Side-chain changes in a nanobody against a Pseudomonas DUF2141 protein

The starting design was a 116-residue nanobody set against a DUF2141 domain-containing protein from Pseudomonas sp. TTU2014-080ASC. Every structure and binding outcome here was computed, with no experimental measurement behind it.

Target sequence: MGRQSYAGDVLVTVEGIQATATLYGALVNSTSGDWAQPALQVSRNEGETLHFADVPAGEYAIQVFQDLNGNAELDQSRRGVPLEPVGFSGNPSLFNGKPSADKARFEHGSADTQVSIRLRQPKKRN

Starting nanobody, numbered sequentially rather than by an antibody scheme: EVQLVESGGGLVQAGGSLRLFCAASGFTLSNDATAWLRQAPGKRREWVALINPEDKTYYADSVKDRFTISRDNAKNTVSLQMNSLKPEDTAIYFCARAKGITKQLWGQGTQVTVSS

Modelled complex:
């Protein structure tokens, strides 16, 4: 059965992987600027890529993390600082911490969209 | 146990209106963003509307100016007022909230059918 081409896929290549662990990604609309919303799609893979199928045209943001301890959640410090590798579409600066979803915004049309996301390794803390 | 339960779906003629409700039990809706999504036959779920804890609202372009999302904190419900309905609005409508980055709480959905 052939795929209908009314909505393209979003194909993510994740760079900077340094440990073997499950990669998770969540696709959200970027309009609100808030990551704390229900994901439109979630993707997981044991490799370096994530795939979001049949995404309607629009503006989106993607958050990825590597789940180092197998609990399927992003581990964070009490202040909300990621303790596992994380990355965001558009590769925004992480100098001031986690960017809002609108800073990770990318456009997706009717064709497939390629997104490259670089993981930031967690900082060690005392 | 935490739950979301949708209601208010039904059959309506094109141009008509319908109001959906999403009731939460086991948690307070106003602490998190609540979304409405819909799934038409043979299609993937698509985003419809979002209301955040600060009462800001956001809509998909296909429903903007026809649909209104709102929250009643006293009743712990979110509603979706749908006006000027079109046959292409026919879908199962779900309310949802995030439980984490990759996990979400869903209702079972309520069917909306718009006849021409």
């Amino acid at each position: 059965m052939g795929r209908q081409s009314y909505a393209g896929d979003v194909l993510v290549t994740v760079e900077g992987i340094q440990a073997t662990a499950t990669l998770y990604g969540a696709l959200v609309n970027s309009t609100s600027g808030d990551w704390a919303q229900p994901a439109l799609q979630v993707s997981r893979n044991e490799g370096e890529t994530l795939h979001f199928a049949d995404v309607p045209a629009g503006e989106y943001a993607i958050q990825v993390f590597q789940d180092l301890n197998g609990n399927a959640e992003l581990d964070q410090s009490r202040r909300g600082v990621p303790l596992e590798p994380v990355g965001f579409s558009g590769n925004p600066s992480l100098f001031n911490g986690k960017p809002s979803a609108d800073k990770a915004r990318f456009e997706h049309g009717s064709a497939d969209t390629q997104v490259s996301i670089r993981l930031r390794q967690p900082k060690k803390r005392n | 146990e935490v739950q979301l339960v949708e209601s208010g779906g039904g059959l309506v003629q094109a141009g008509g209106s319908l109001r959906l409700f999403c009731a939460a039990s086991g948690f307070t809706l106003s602490n998190d963003a609540t979304a409405w999504l819909r799934q038409a036959p043979g299609k993937r779920r698509e985003w419809v509307a979002l209301i955040n804890p600060e009462d800001k609202t956001y809509y998909a372009d296909s429903v903007k100016d026809r649909f209104t999302i709102s929250r009643d904190n006293a009743k712990n419900t979110v509603s979706l007022q749908m006006n000027s309905l079109k046959p292409e609005d026919t879908a199962i409508y779900f309310c949802a909230r995030a439980k984490g980055i990759t996990k979400q709480l869903w209702g079972q959905g309520t069917q909306v059918t718009v006849s021409s």

In the starting model, the binder's CDR3 lay across strands and loops of the target. Its I101 packed against target Q63, F65 and L74, while its T102 rested on Y24, V42 and F65 and hydrogen-bonded to the backbone of A72. Binder K103 formed a salt bridge with target E73.

A target loop running from Q37 to A39 met binder A35, L50, A96, A98 and Q104, with Q104 hydrogen-bonding to the A39 backbone. In CDR2, Y58 lay against target T31 and S32. From the framework, W47 packed on target N29 and L40, and R44 engaged the backbone of target A53 and the charge of D54.

Each variant was compared with its parent, the best design up to that point. All changes refer to binder residues.

1. A33P in CDR1 and A98S in CDR3 were together predicted to boost binding. A33 had only grazed target A36 and Q37, whereas proline packed against A36. Position 98 went from packing on target Q37 to brushing A36, Q37 and P38. Proline may have supplied a nonpolar surface while stiffening CDR1, although neither change was tested alone. This variant became the parent.

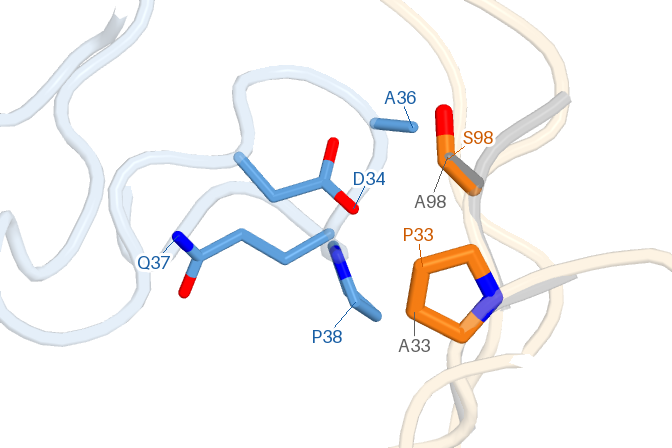
A33P and A98S beside target D34, A36, Q37 and P38, with old side chains in gray, new ones in orange and target residues in blue. Here and below, any dashes link polar atoms that lie close in one sampled model; the discussion ignores those that don't recur across predictions.

2. With A96I and I101H in CDR3, predicted binding was far weaker. A96 had sat against target P38 and I101 against Q63, F65 and L74, but the variant could not be placed reliably. Isoleucine may have crowded the proline, or the polar histidine may have suited the largely hydrophobic patch poorly. The parent was kept.

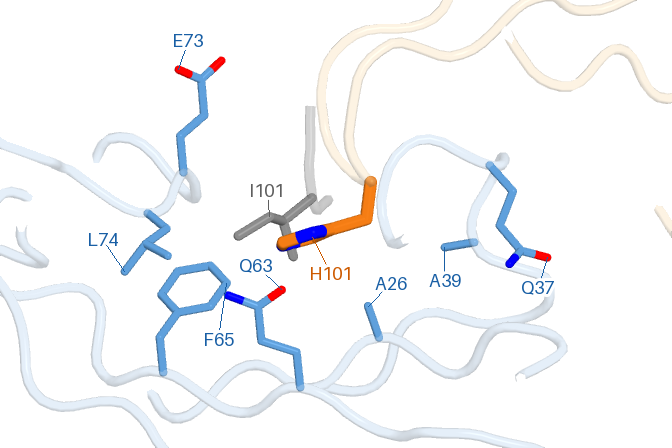
I101H with target Q63, F65, L74 and their neighbors.

3. N52L and P53K in CDR2 left predicted binding about the same. Neither original residue had a steady contact, and lysine found none either. Leucine packed on target D34, while binder E46 gained packing on target P56 and binder S98 on Q37. The added contacts brought no evident benefit, and the changes were not carried forward.

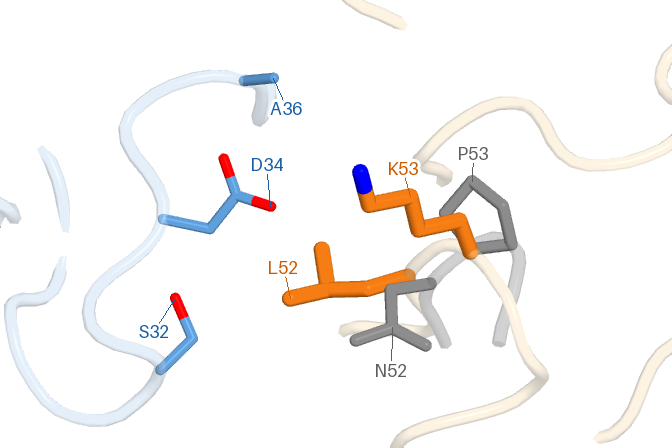
N52L and P53K near target S32, D34 and A36.

4. The CDR3 variant with S98V, I101W and Q104W was predicted to bind much worse. S98 had been a marginal contact, but I101 had packed into the patch around target F65, and Q104 had held P38 and A39. No trustworthy pose emerged. The tryptophans may have been too bulky, and neither reproduced the shape of the residue it replaced. The parent stayed.

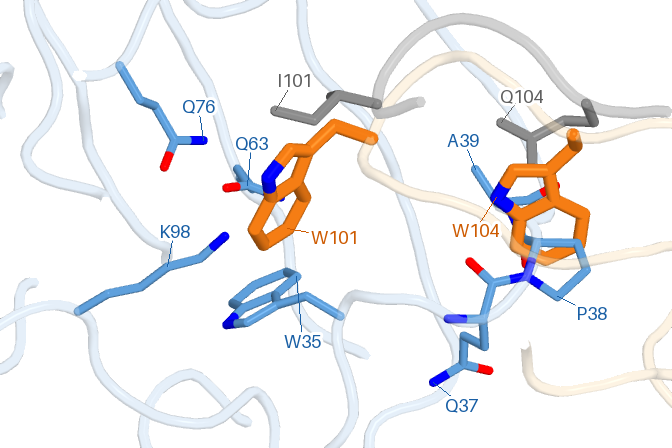
I101W and Q104W laid onto the parent's pose, with target Q37, P38, A39 and Q63.

5. S98G and I101N were predicted to diminish binding sharply, and the binder's position became uncertain. Glycine removed the side chain that had skimmed target A36 to P38 and probably loosened CDR3. Asparagine is close to isoleucine in size, but its polar amide would be a poor partner for target F65 and L74. Both changes were dropped.

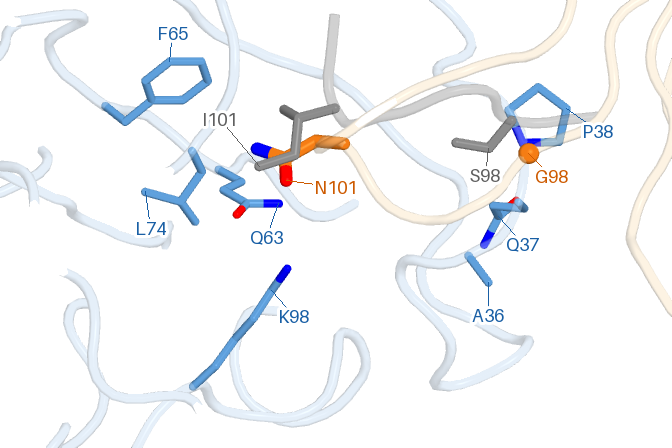
I101N and S98G with target A36, Q37, P38, Q63, F65 and L74.

6. Predicted binding was much weaker with Y58S, K99E and I101Y. K99 had made no steady contact, whereas serine removed the ring lying on target T31 and S32, and tyrosine put a long, flat side chain where I101 had met F65 and L74. Either loss of fit could explain why the model settled on no dependable arrangement. The parent was unchanged.

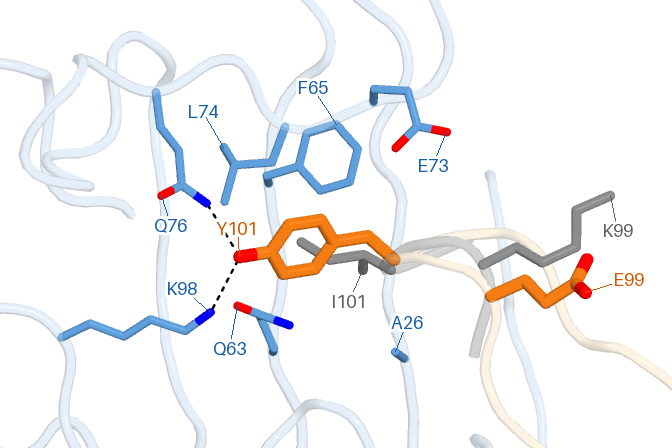
I101Y and K99E near target Q63, F65, E73 and L74.

7. Y58L, T102V and Q104Y gave a variant predicted to bind far worse, with no credible pose. All three positions had touched the target: Y58 at T31 and S32, T102 around Y24, V42 and F65, and Q104 at P38 and A39. Valine has threonine's shape without its hydroxyl, and tyrosine lacks glutamine's amide, so the backbone hydrogen bonds to target A72 and A39 may have suffered. The variant was discarded.

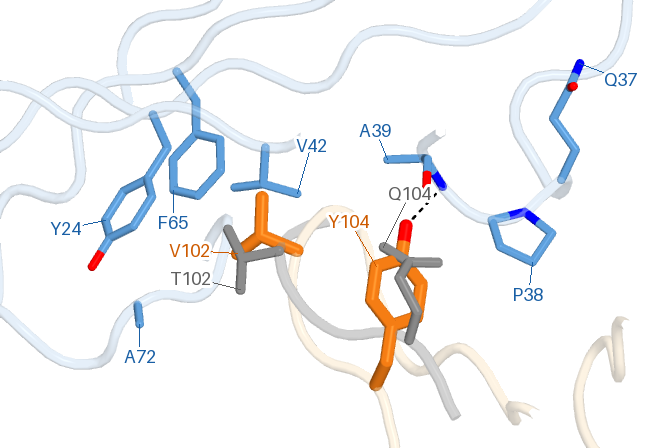
T102V and Q104Y with target Y24, P38, A39, V42, F65 and A72.

8. Y58R, S98T and G100S were predicted to diminish binding greatly. Arginine traded tyrosine's packing on target T31 and S32 for a hydrogen bond to the S32 backbone. T98 bonded to the backbone of target A36, which serine had only grazed, and S100 bonded to E73, where glycine had no steady contact. Elsewhere the packing shifted: binder R44 moved from target D54 to P56, W47 moved from N29 to S32, L50 lost Q37, and L37 gained P38. The new hydrogen bonds, which must compete with water, apparently did not pay for this rearrangement. The parent was retained.

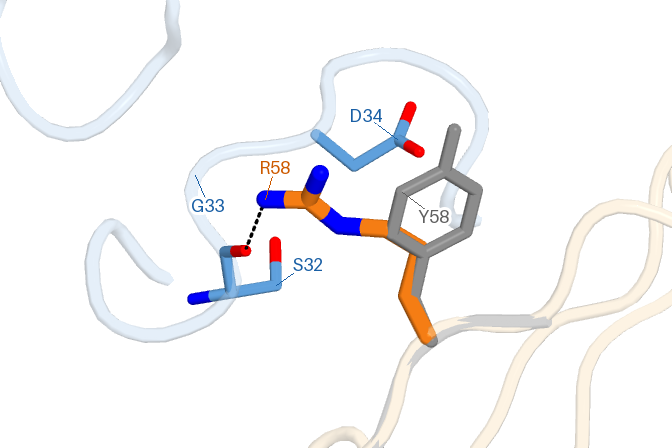
Y58R beside target S32, G33 and D34, with the parent laid onto the variant's pose.

9. With K99R and T102S, predicted binding was again far weaker, and the complex was poorly defined. The first change preserved a positive charge at a position with no steady contact. The second kept a hydroxyl but removed a methyl group from the residue packed against target Y24, V42 and F65. That small loss seemed the likelier cause, though it was not isolated. Neither change was kept.

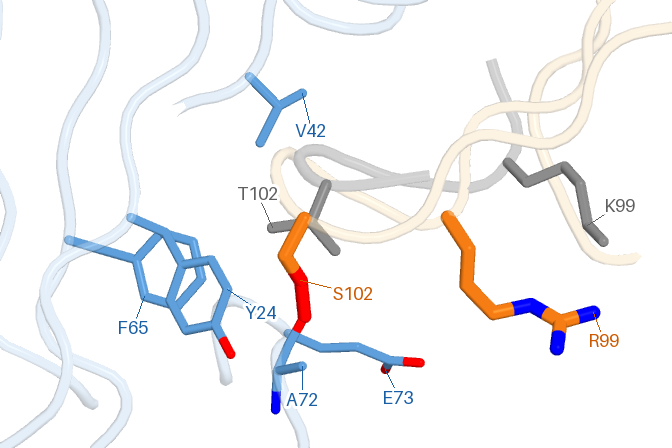
T102S and K99R with target Y24, V42, F65, A72 and E73.

10. The combination of R97G, S98A and Q104I was predicted to bind much worse. R97 and S98 had only light contacts around target P38, while Q104 had both packed there and bonded to the A39 backbone. Isoleucine has no side-chain group for hydrogen bonding, and glycine may have made the base of CDR3 too flexible. With no reliable pose, these explanations could not be separated. The parent stood.

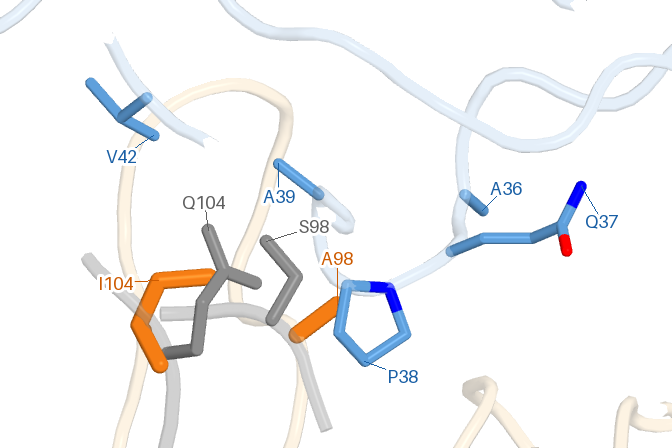
Q104I and S98A next to target A36, Q37, P38, A39 and V42.

11. Y58F, G100S and I101N were predicted to diminish binding severely, leaving the binder without a convincing placement. Phenylalanine kept the ring that had faced target T31 and S32, and G100 had no steady contact to lose. As in variant 5, asparagine replaced the hydrocarbon side chain beside target F65 and L74, which strengthened the suspicion that this position needed nonpolar packing. The changes were set aside.

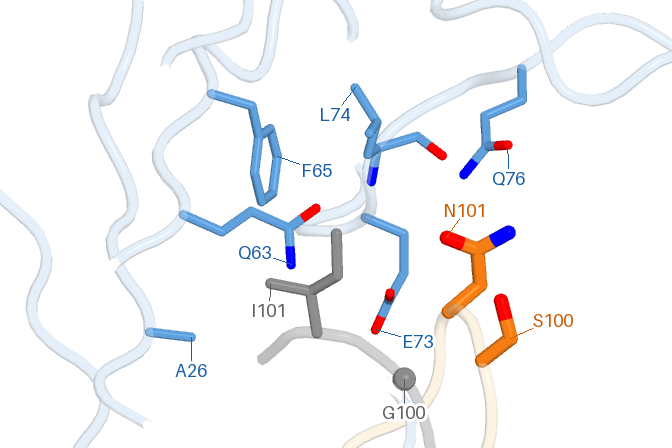
I101N and G100S laid onto the parent's pose, near target Q63, F65, E73 and L74.

12. For K99Y, K103Y and Q104F, predicted binding was far weaker. In the parent, K99 had no steady partner and K103 only brushed target E73, so Q104 had the most to lose. Phenylalanine could not offer its amide to the target's A39 backbone, although replacing both lysines with rings may also have disturbed CDR3. The docking was unresolved, and the parent remained.

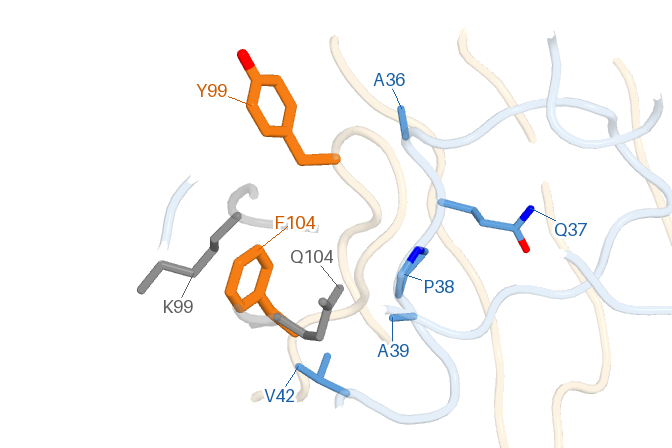
Q104F and K99Y laid onto the parent's pose, with target Q37, P38, A39 and V42.

13. R97Y and G100K were predicted to bind worse as a pair. Tyrosine grazed target P38 much as arginine had, and lysine, unlike glycine, packed on target E73 and formed a salt bridge with it. Binder R45 gained a hydrogen bond to the target's L40 backbone, S98 gained packing on P38, and T102 on A72. However, T102 lost its packing on target V42, and Q104 its packing on P38 and A39. The salt bridge may have come at the price of shifting CDR3 off its seat. The variant was not adopted.

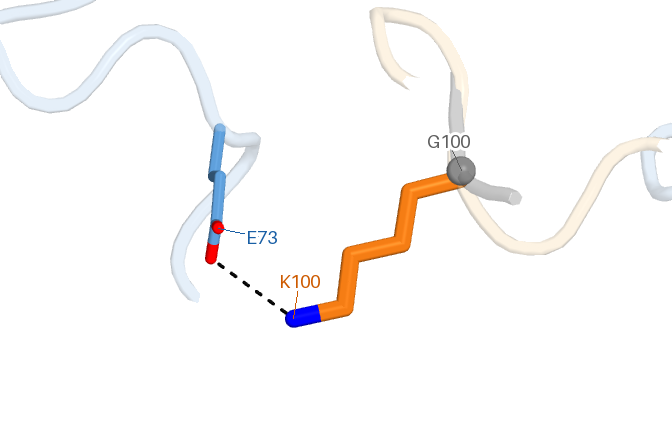
G100K beside target E73.

14. A96L, S98W and G100H were predicted to diminish binding steeply, and no pose could be trusted. Each enlarged a small CDR3 residue: A96 had packed on target P38, S98 had skirted the same loop, and G100 had made no steady contact. As with A96I in variant 2, there may simply have been too little room beside the target's proline. The parent was kept.

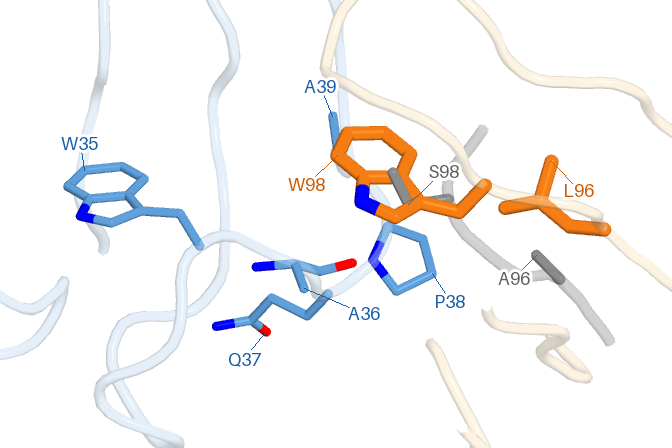
S98W and A96L with target W35, A36, Q37, P38 and A39.

15. With P33G and T102E, the nanobody was predicted to bind far worse. Glycine gave up proline's rigidity and its packing on target A36. Glutamate brought a longer, charged side chain to the site formed by target Y24, V42 and F65, where shedding water would probably be costly. The model found no secure placement, and both changes were rejected.

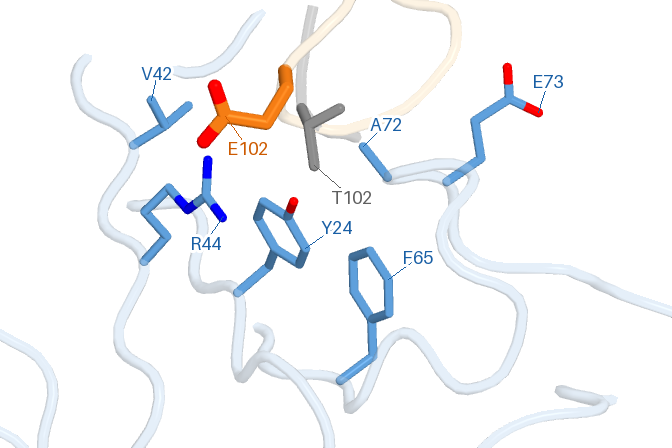
T102E with target Y24, V42, F65, A72 and E73.

16. R97K, K99E and G100T gave stronger predicted binding. K97 grazed target P38 as arginine had, E99 remained without a steady partner, and T100 added only a faint touch on target E73. These contacts did not explain the gain, which may have come from a better-shaped CDR3 or its altered charge. K99E had also appeared in variant 6, suggesting that its companions caused the loss there. All three changes entered the new parent.

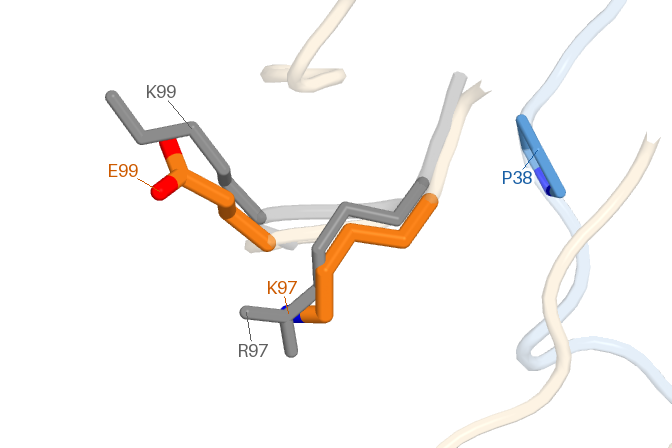
R97K and K99E near target P38.

17. P33I, S98A and K103R were predicted to diminish binding substantially, with no dependable pose. In this parent, P33 packed on target A36 and Q37, S98 lightly touched that loop, and K103 had no steady contact. Losing proline's ring or serine's hydroxyl may have unsettled the binder's loops, but the contacts did not identify a cause. The parent was retained.

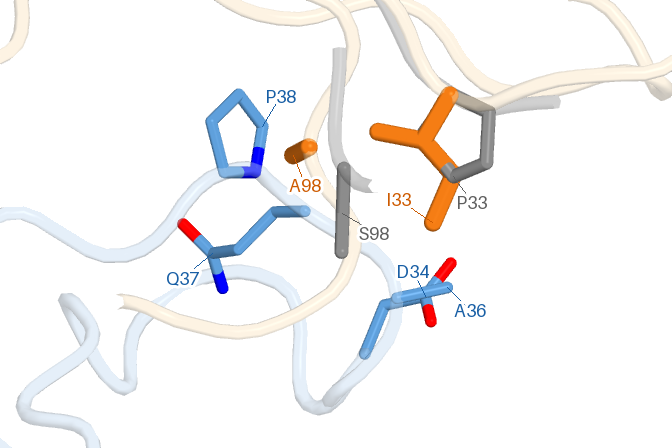
P33I and S98A laid onto the parent's pose, with target D34, A36, Q37 and P38.

The best design was variant 16, which carried A33P, R97K, A98S, K99E and G100T. It was predicted to bind far better than the starting nanobody, and its interface was modelled with confidence.

Final sequence: EVQLVESGGGLVQAGGSLRLFCAASGFTLSNDPTAWLRQAPGKRREWVALINPEDKTYYADSVKDRFTISRDNAKNTVSLQMNSLKPEDTAIYFCAKSETITKQLWGQGTQVTVSS

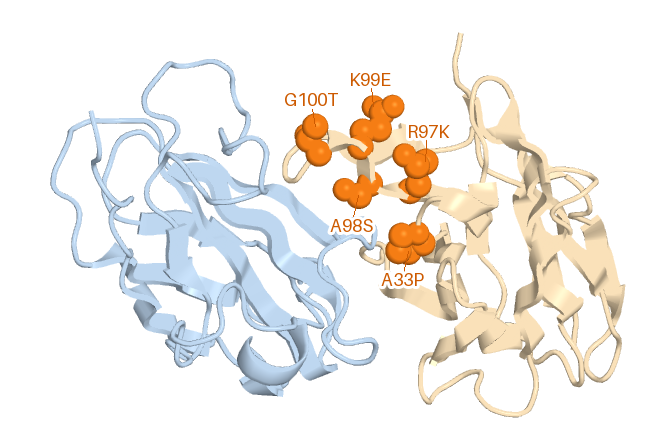
The final complex, with the target in pale blue, the binder in pale orange and side chains that differ from the start as orange spheres.

The predictions favored preserving the central CDR3 contacts while adjusting their surroundings. That meant a branched, nonpolar I101 against target Q63, F65 and L74, and a compact T102, with both methyl and hydroxyl, against Y24, V42 and F65 and near the A72 backbone. The target's A36 to A39 loop was best met by proline at binder position 33, small residues at 35, 96 and 98, leucine at 50, and a glutamine at 104 able to bond to the A39 backbone. Binder Y58 on target T31 and S32, W47 on N29, and R44 paired with D54 completed the interface.

The predictions disfavored variants with added bulk beside target P38, polar or aromatic replacements for binder I101, or any tested replacement for T102, Q104 or Y58. Because changes always came in groups, these preferences remain inferences. Extra hydrogen bonds or a salt bridge to target E73 did not help when established packing was lost, so the modelled route to tighter binding was to keep that packing and tune the lightly engaged loop positions nearby.